Researcher: The target is the divalent-cation tolerance protein CutA from Thermus thermophilus.

Target sequence: MEEVVLITVPSEEVARTIAKALVEERLAACVNIVPGLTSIYRWQGEVVEDQELLLLVKTTTHAFPKLKERVKALHPYTVPEIVALPIAEGNREYLDWLRENTG

Starting minibinder: GEELERVVEEFAEGIIERDPSPRAREAARAVLDRLRRLGLIPRLAERYPDREALKALVMRIVRRSARAAQ

Co-folded model of the target and the binder:
Amino acid sequence: MEEVVLITVPSEEVARTIAKALVEERLAACVNIVPGLTSIYRWQGEVVEDQELLLLVKTTTHAFPKLKERVKALHPYTVPEIVALPIAEGNREYLDWLRENTG
Amino acid sequence: GEELERVVEEFAEGIIERDPSPRAREAARAVLDRLRRLGLIPRLAERYPDREALKALVMRIVRRSARAAQ
Repeated sequence: MEEVVLITVPSEEVARTIAKALVEERLAACVNIVPGLTSIYRWQGEVVEDQELLLLVKTTTHAFPKLKERVKALHPYTVPEIVALPIAEGNREYLDWLRENTG
Repeated sequence: GEELERVVEEFAEGIIERDPSPRAREAARAVLDRLRRLGLIPRLAERYPDREALKALVMRIVRRSARAAQ
């Protein structure tokens, strides 16, 4: 099953390191790096605002366990946000390409 | 350079030693150890030559790590 994995990262340097490793190692067919993510969350009883980047990782259910461990090994956060969403439908030729370039 | 690398280490060490939140202190220790293992301190110092931007980046990493460290 094809998946989009959402990963938040603190800087462009981290984003590029993770994205390049995942594609080179065939743990993802493609990674989009989306800058300009504003993250709002509670920290020590206060609402804080941070600037982050979002990785849109195109991969498969089969590759996800190794992808997750690889991201954890590269990510400066001790417990990084790594969330997989199944692709319910898509352009079949694109999804074929995704599977062919993962694994 | 080396001065900005020290900014990262000293800022994180300051959190480790003096932050009133035990979670923040624990997260800062884990983050500093992790940044060292990843070899990221020189790379971030090179890409963030502004001392205040570099401190803000380190604090961002600590906050995101402390939130998840329960």

Every structure here is a computed model, and every outcome is a prediction rather than a measurement.

What does the first step, R60S in binder helix 4, do?

Modeller: It is predicted to be neutral, so the starting design remains the incumbent. R60 hydrogen-bonds to the backbone of target P10 and Q51 and packs against both, as well as D50. Serine keeps only the D50 contact. The arginine's long reach appears dispensable here.

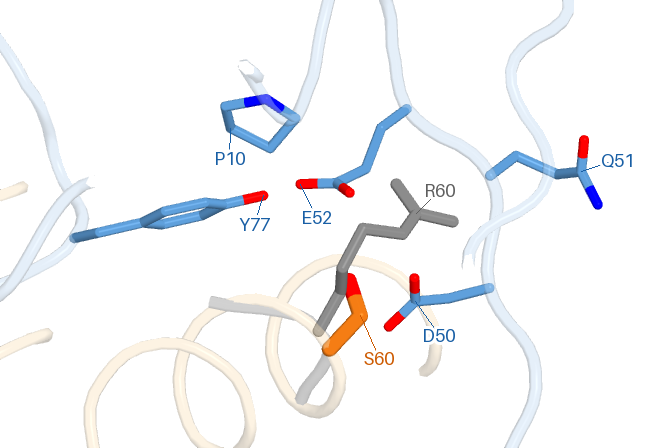
R60S near target P10, D50 and Q51, with the old side chain gray, the new one orange and target residues blue. Each close-up shows one of several predicted models, with close polar atoms joined by dashes; only those that persist from model to model count as bonds in the text.

Researcher: And R63I, a turn further along that helix?

Modeller: That comes out behind in the prediction and is dropped. R63 lies against target Y41 and W43, hydrogen-bonds to Y41 and forms a salt bridge with D50. The isoleucine variant cannot be placed reliably, but a short, branched hydrocarbon could supply neither polar interaction, which may explain the loss.

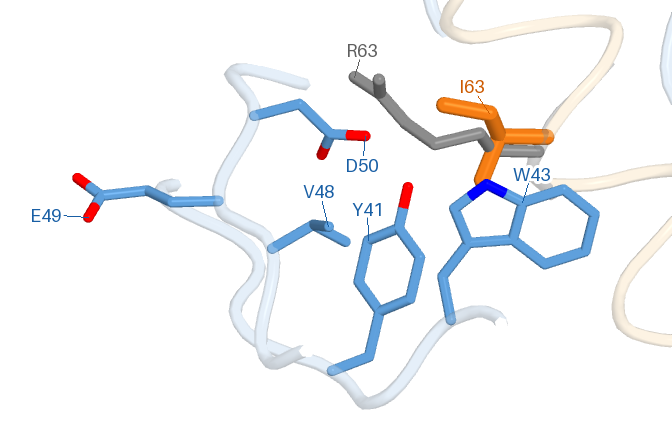
R63I beside target Y41, W43 and D50.

Researcher: What about R47H in helix 3?

Modeller: The prediction is essentially unchanged, and R47 stays. The arginine forms a salt bridge with target E12, which a shorter, mostly uncharged histidine would be unlikely to match. The bridge may be optional, though the variant's pose is too uncertain to show what happens to it.

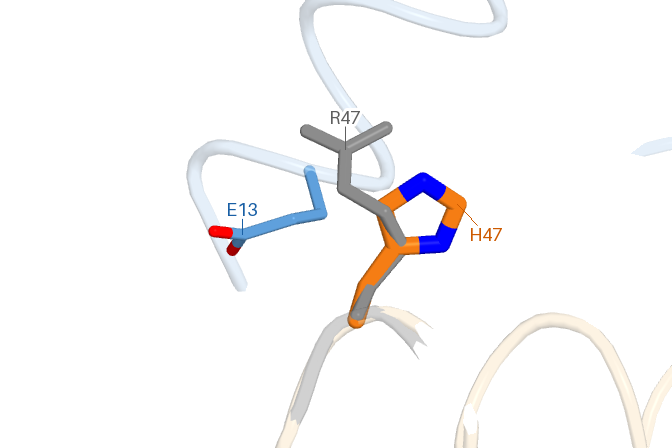
R47H near target E13, with the old binder superimposed on the new pose.

Researcher: How do S21D in a loop and I61F and R63E in helix 4 fare together?

Modeller: They are predicted to diminish binding, and none is kept. In the incumbent, S21 hydrogen-bonds to target Q44, while I61 nestles against target P10, P76 and Y77. No dependable pose emerges for the variant. Glutamate at 63 could repel target D50, and phenylalanine could crowd its site, but the effects cannot be separated.

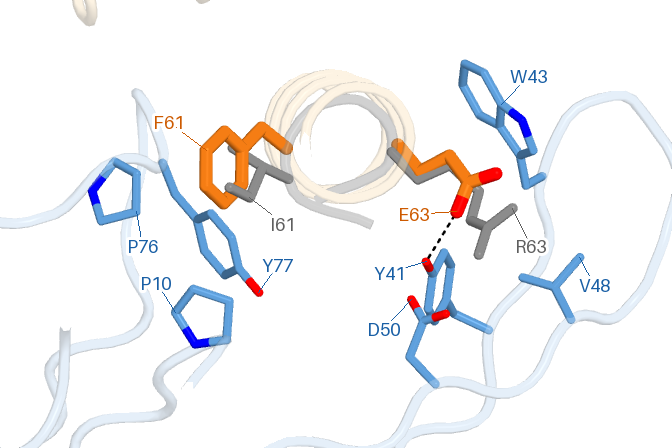
R63E and I61F among target P10, Y41, W43, D50, P76 and Y77.

Researcher: What happens with R63Y alone?

Modeller: It is a predicted loss, so R63 remains. Tyrosine could in principle pack against target Y41 and W43, but it has no positive charge for D50. Its placement is unresolved; taken with the isoleucine result, the outcome suggests that this site needs more than nonpolar contact.

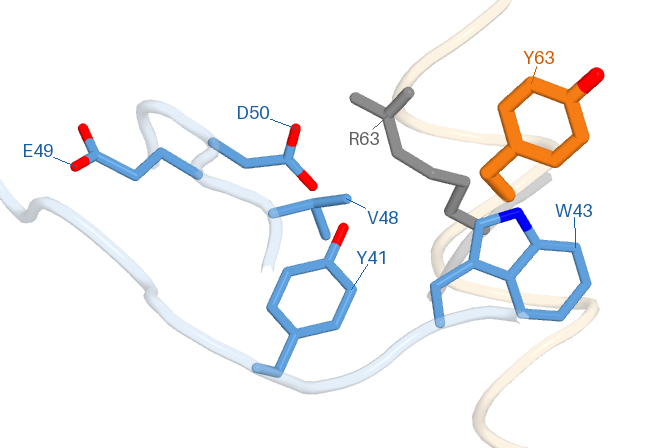
R63Y beside target Y41, W43 and D50.

Researcher: And I61L, also in helix 4?

Modeller: This replacement is predicted to be deleterious and is discarded. Leucine matches isoleucine in size but branches further from the backbone. I infer that the patch formed by target P10, P76 and Y77 is sensitive to shape, although there is no trustworthy pose to confirm it.

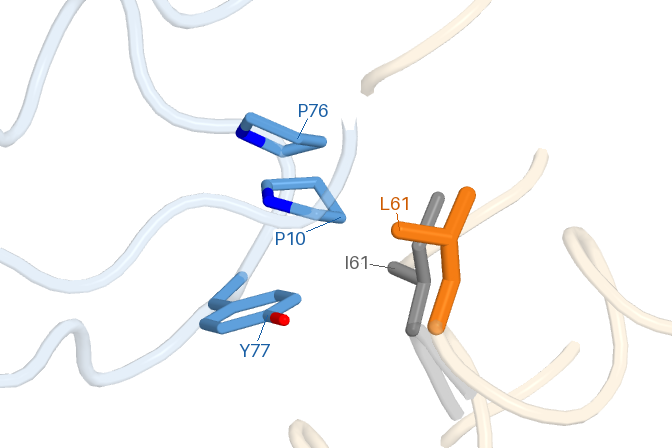
I61L with target P10, P76 and Y77.

Researcher: The next step combines R34M in helix 2 with L57H and A68Y in helix 4. What follows?

Modeller: The combination falls behind in the prediction, leaving the incumbent in place. R34 hydrogen-bonds to the backbone of target K72 and H75, which methionine's side chain cannot reproduce. Binder L57 rests on target P10, and binder A68 on target V79. Lost hydrogen bonds, added polarity or extra bulk could each matter, and the variant's geometry is uncertain.

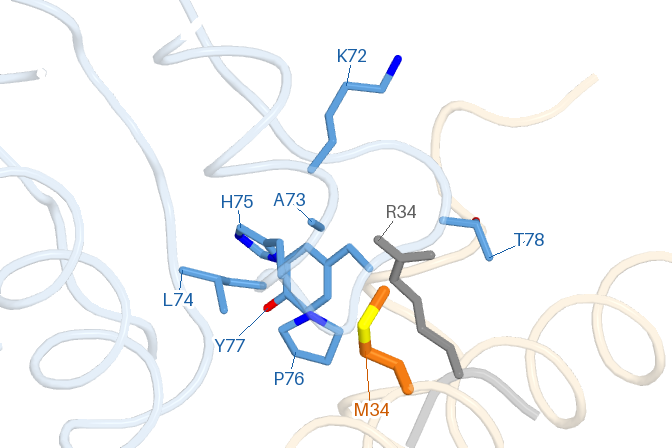
R34M near target K72, H75, P76 and T78.

Researcher: What about A24T and A30E in helix 2, together with L40W in helix 3?

Modeller: They are predicted to boost binding, and this design becomes the incumbent. Where L40 touches only target P76, tryptophan also spreads over E13, V14 and T17 and hydrogen-bonds to the backbone of L74. Its broad ring and NH group seem suited to this partly polar surface. Binder T24 retains the contact with target W43 and adds a hydrogen bond to Q44, while E30, like the alanine before it, only grazes target T78. W40 changes the contacts most, but its contribution is not isolated.

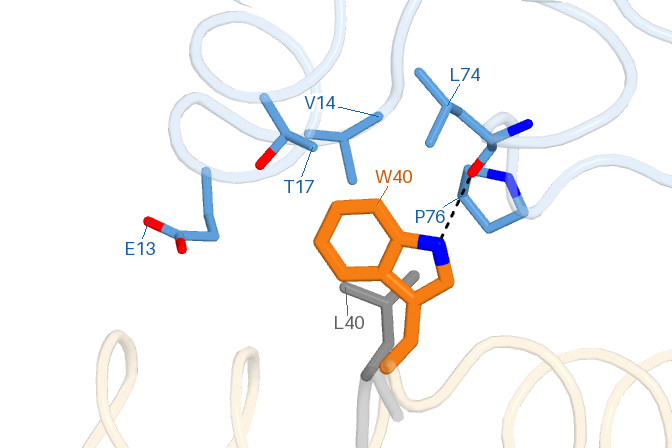
L40W with target E13, V14, T17, L74 and P76.

Researcher: On that new background, what does L38I in helix 2 do?

Modeller: It comes out level in the prediction and is not adopted. Either side chain merely brushes the target around A73, L74 and H75, so branching probably matters little at this peripheral position.

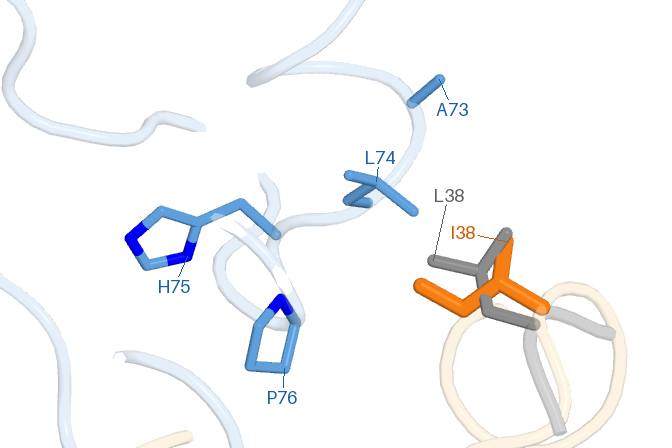
L38I near target A73, L74, H75 and P76.

Researcher: And R43K in helix 3?

Modeller: There is no clear predicted change, so R43 stays. Arginine makes a salt bridge with target E13 and a hydrogen bond to T17, whereas lysine hardly reaches either. Perhaps a nearby positive charge is enough, or those interactions contribute little.

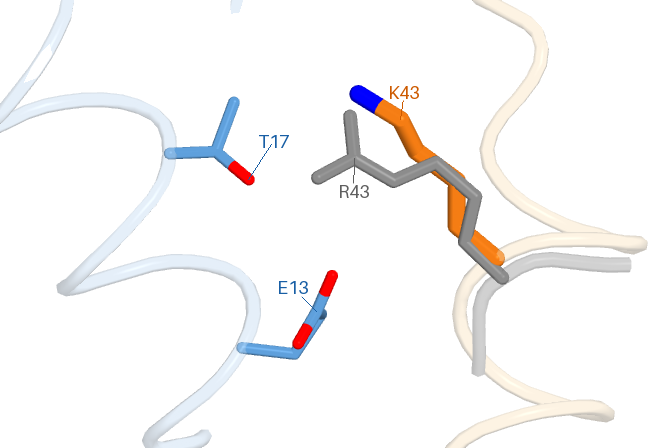
R43K beside target E13 and T17.

Researcher: How does W40R in helix 3 fare alongside L57Y and S65E in helix 4?

Modeller: The predicted loss is large, and all three are rejected. Arginine would give up the tryptophan's broad ring packing. Tyrosine adds bulk where L57 meets target P10 and S11, and glutamate replaces a small serine that hydrogen-bonds to the backbone of target T78. With no reliable model of the altered complex, any of these remains a plausible cause.

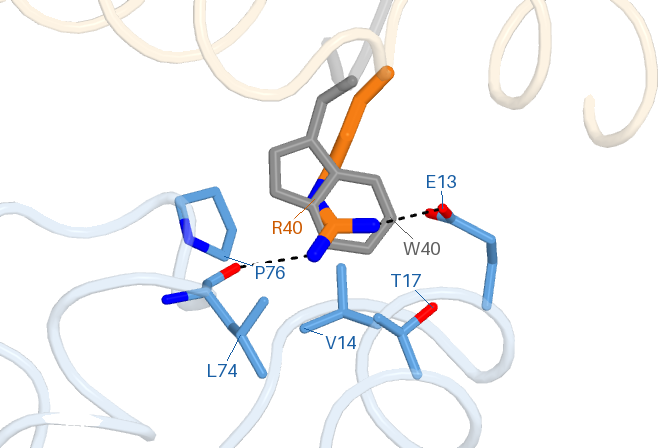
W40R with target E13, V14, T17, L74 and P76.

Researcher: What does L57I do by itself?

Modeller: It edges slightly ahead in the prediction and is carried forward. Isoleucine keeps the contact with target S11 but loses P10. Meanwhile, binder loop residue Y48 gains packing against target E13 and a hydrogen bond to its backbone. The small benefit may therefore be indirect.

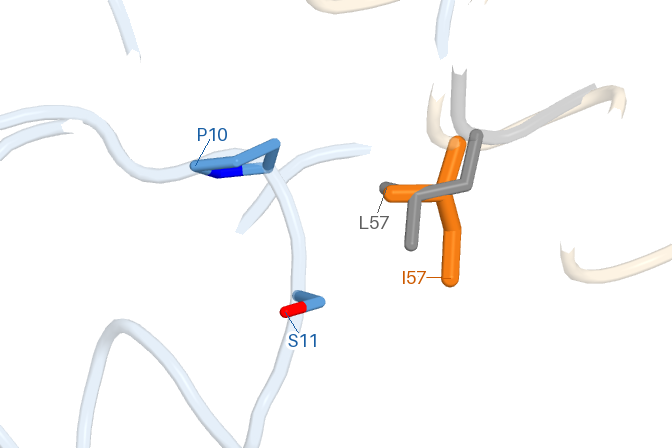
L57I near target P10 and S11.

Researcher: And M59R, in the same helix?

Modeller: It is predicted to be neutral, so M59 is retained. Methionine leans on target W43, while arginine finds no lasting partner. Nearby, binder D19 takes over from S21 in hydrogen-bonding to target Q44. The methionine contact seems either minor or readily offset.

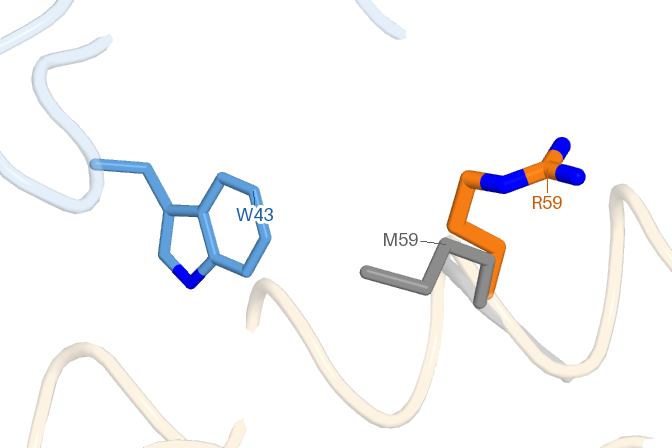
M59R beside target W43.

Researcher: What about A12L in binder helix 1?

Modeller: It is predicted to be beneficial and joins the incumbent. Neither alanine nor leucine makes a persistent contact with the target, so direct interactions do not explain the gain. Elsewhere, binder L35 now meets target P76 and binder Y48 hydrogen-bonds to target S11, while binder T24 loses its packing against target W43. Leucine might adjust how the binder's helices sit together, but that is conjecture.

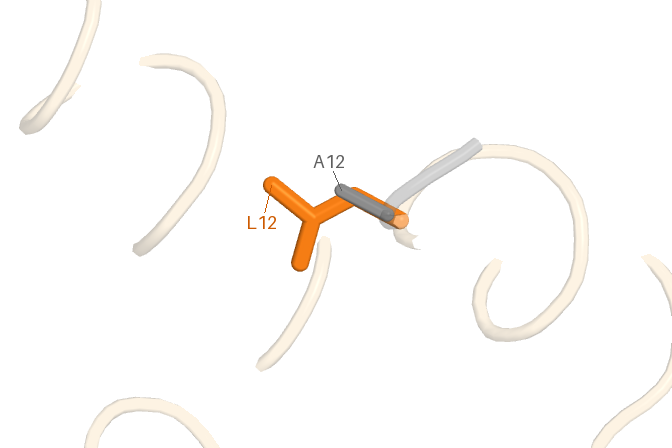
A12L, with no target residue close enough to be drawn.

Researcher: Which design is best overall?

Modeller: The one carrying A12L, A24T, A30E, L40W and L57I. It comes out far ahead of the start in the prediction, with moderate confidence in its modelled interface.

Final sequence: GEELERVVEEFLEGIIERDPSPRTREAAREVLDRLRRLGWIPRLAERYPDREALKAIVMRIVRRSARAAQ

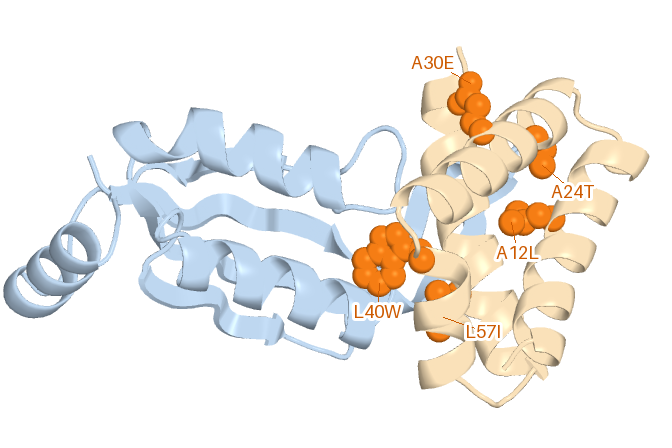
The whole final complex, with the target pale blue, the binder pale orange and side chains that differ from the start as orange spheres.

Researcher: So what does CutA want from a binder?

Modeller: The predictions favor arginine at binder position 63, combining packing against target Y41 and W43 with a charge for D50, and isoleucine at 61 against target P10, P76 and Y77. They also favor tryptophan at 40, spanning target V14, T17 and P76, and threonine at 24 near target Q44, although that evidence comes from combined replacements. Leucine at 12 helps away from the interface, and isoleucine at 57 helps slightly.

The favored design also keeps R34 and S65 hydrogen-bonded to the target backbone, R64 paired with target E52, and Y48 against target S11 and E13, none of them varied alone. Binder positions 38, 43, 59, 60 and, less certainly, 47 tolerate the replacements tried. The predictions argue against removing the arginine at 63, altering the branching at 61, or making grouped changes that disturb R34, W40 or S65.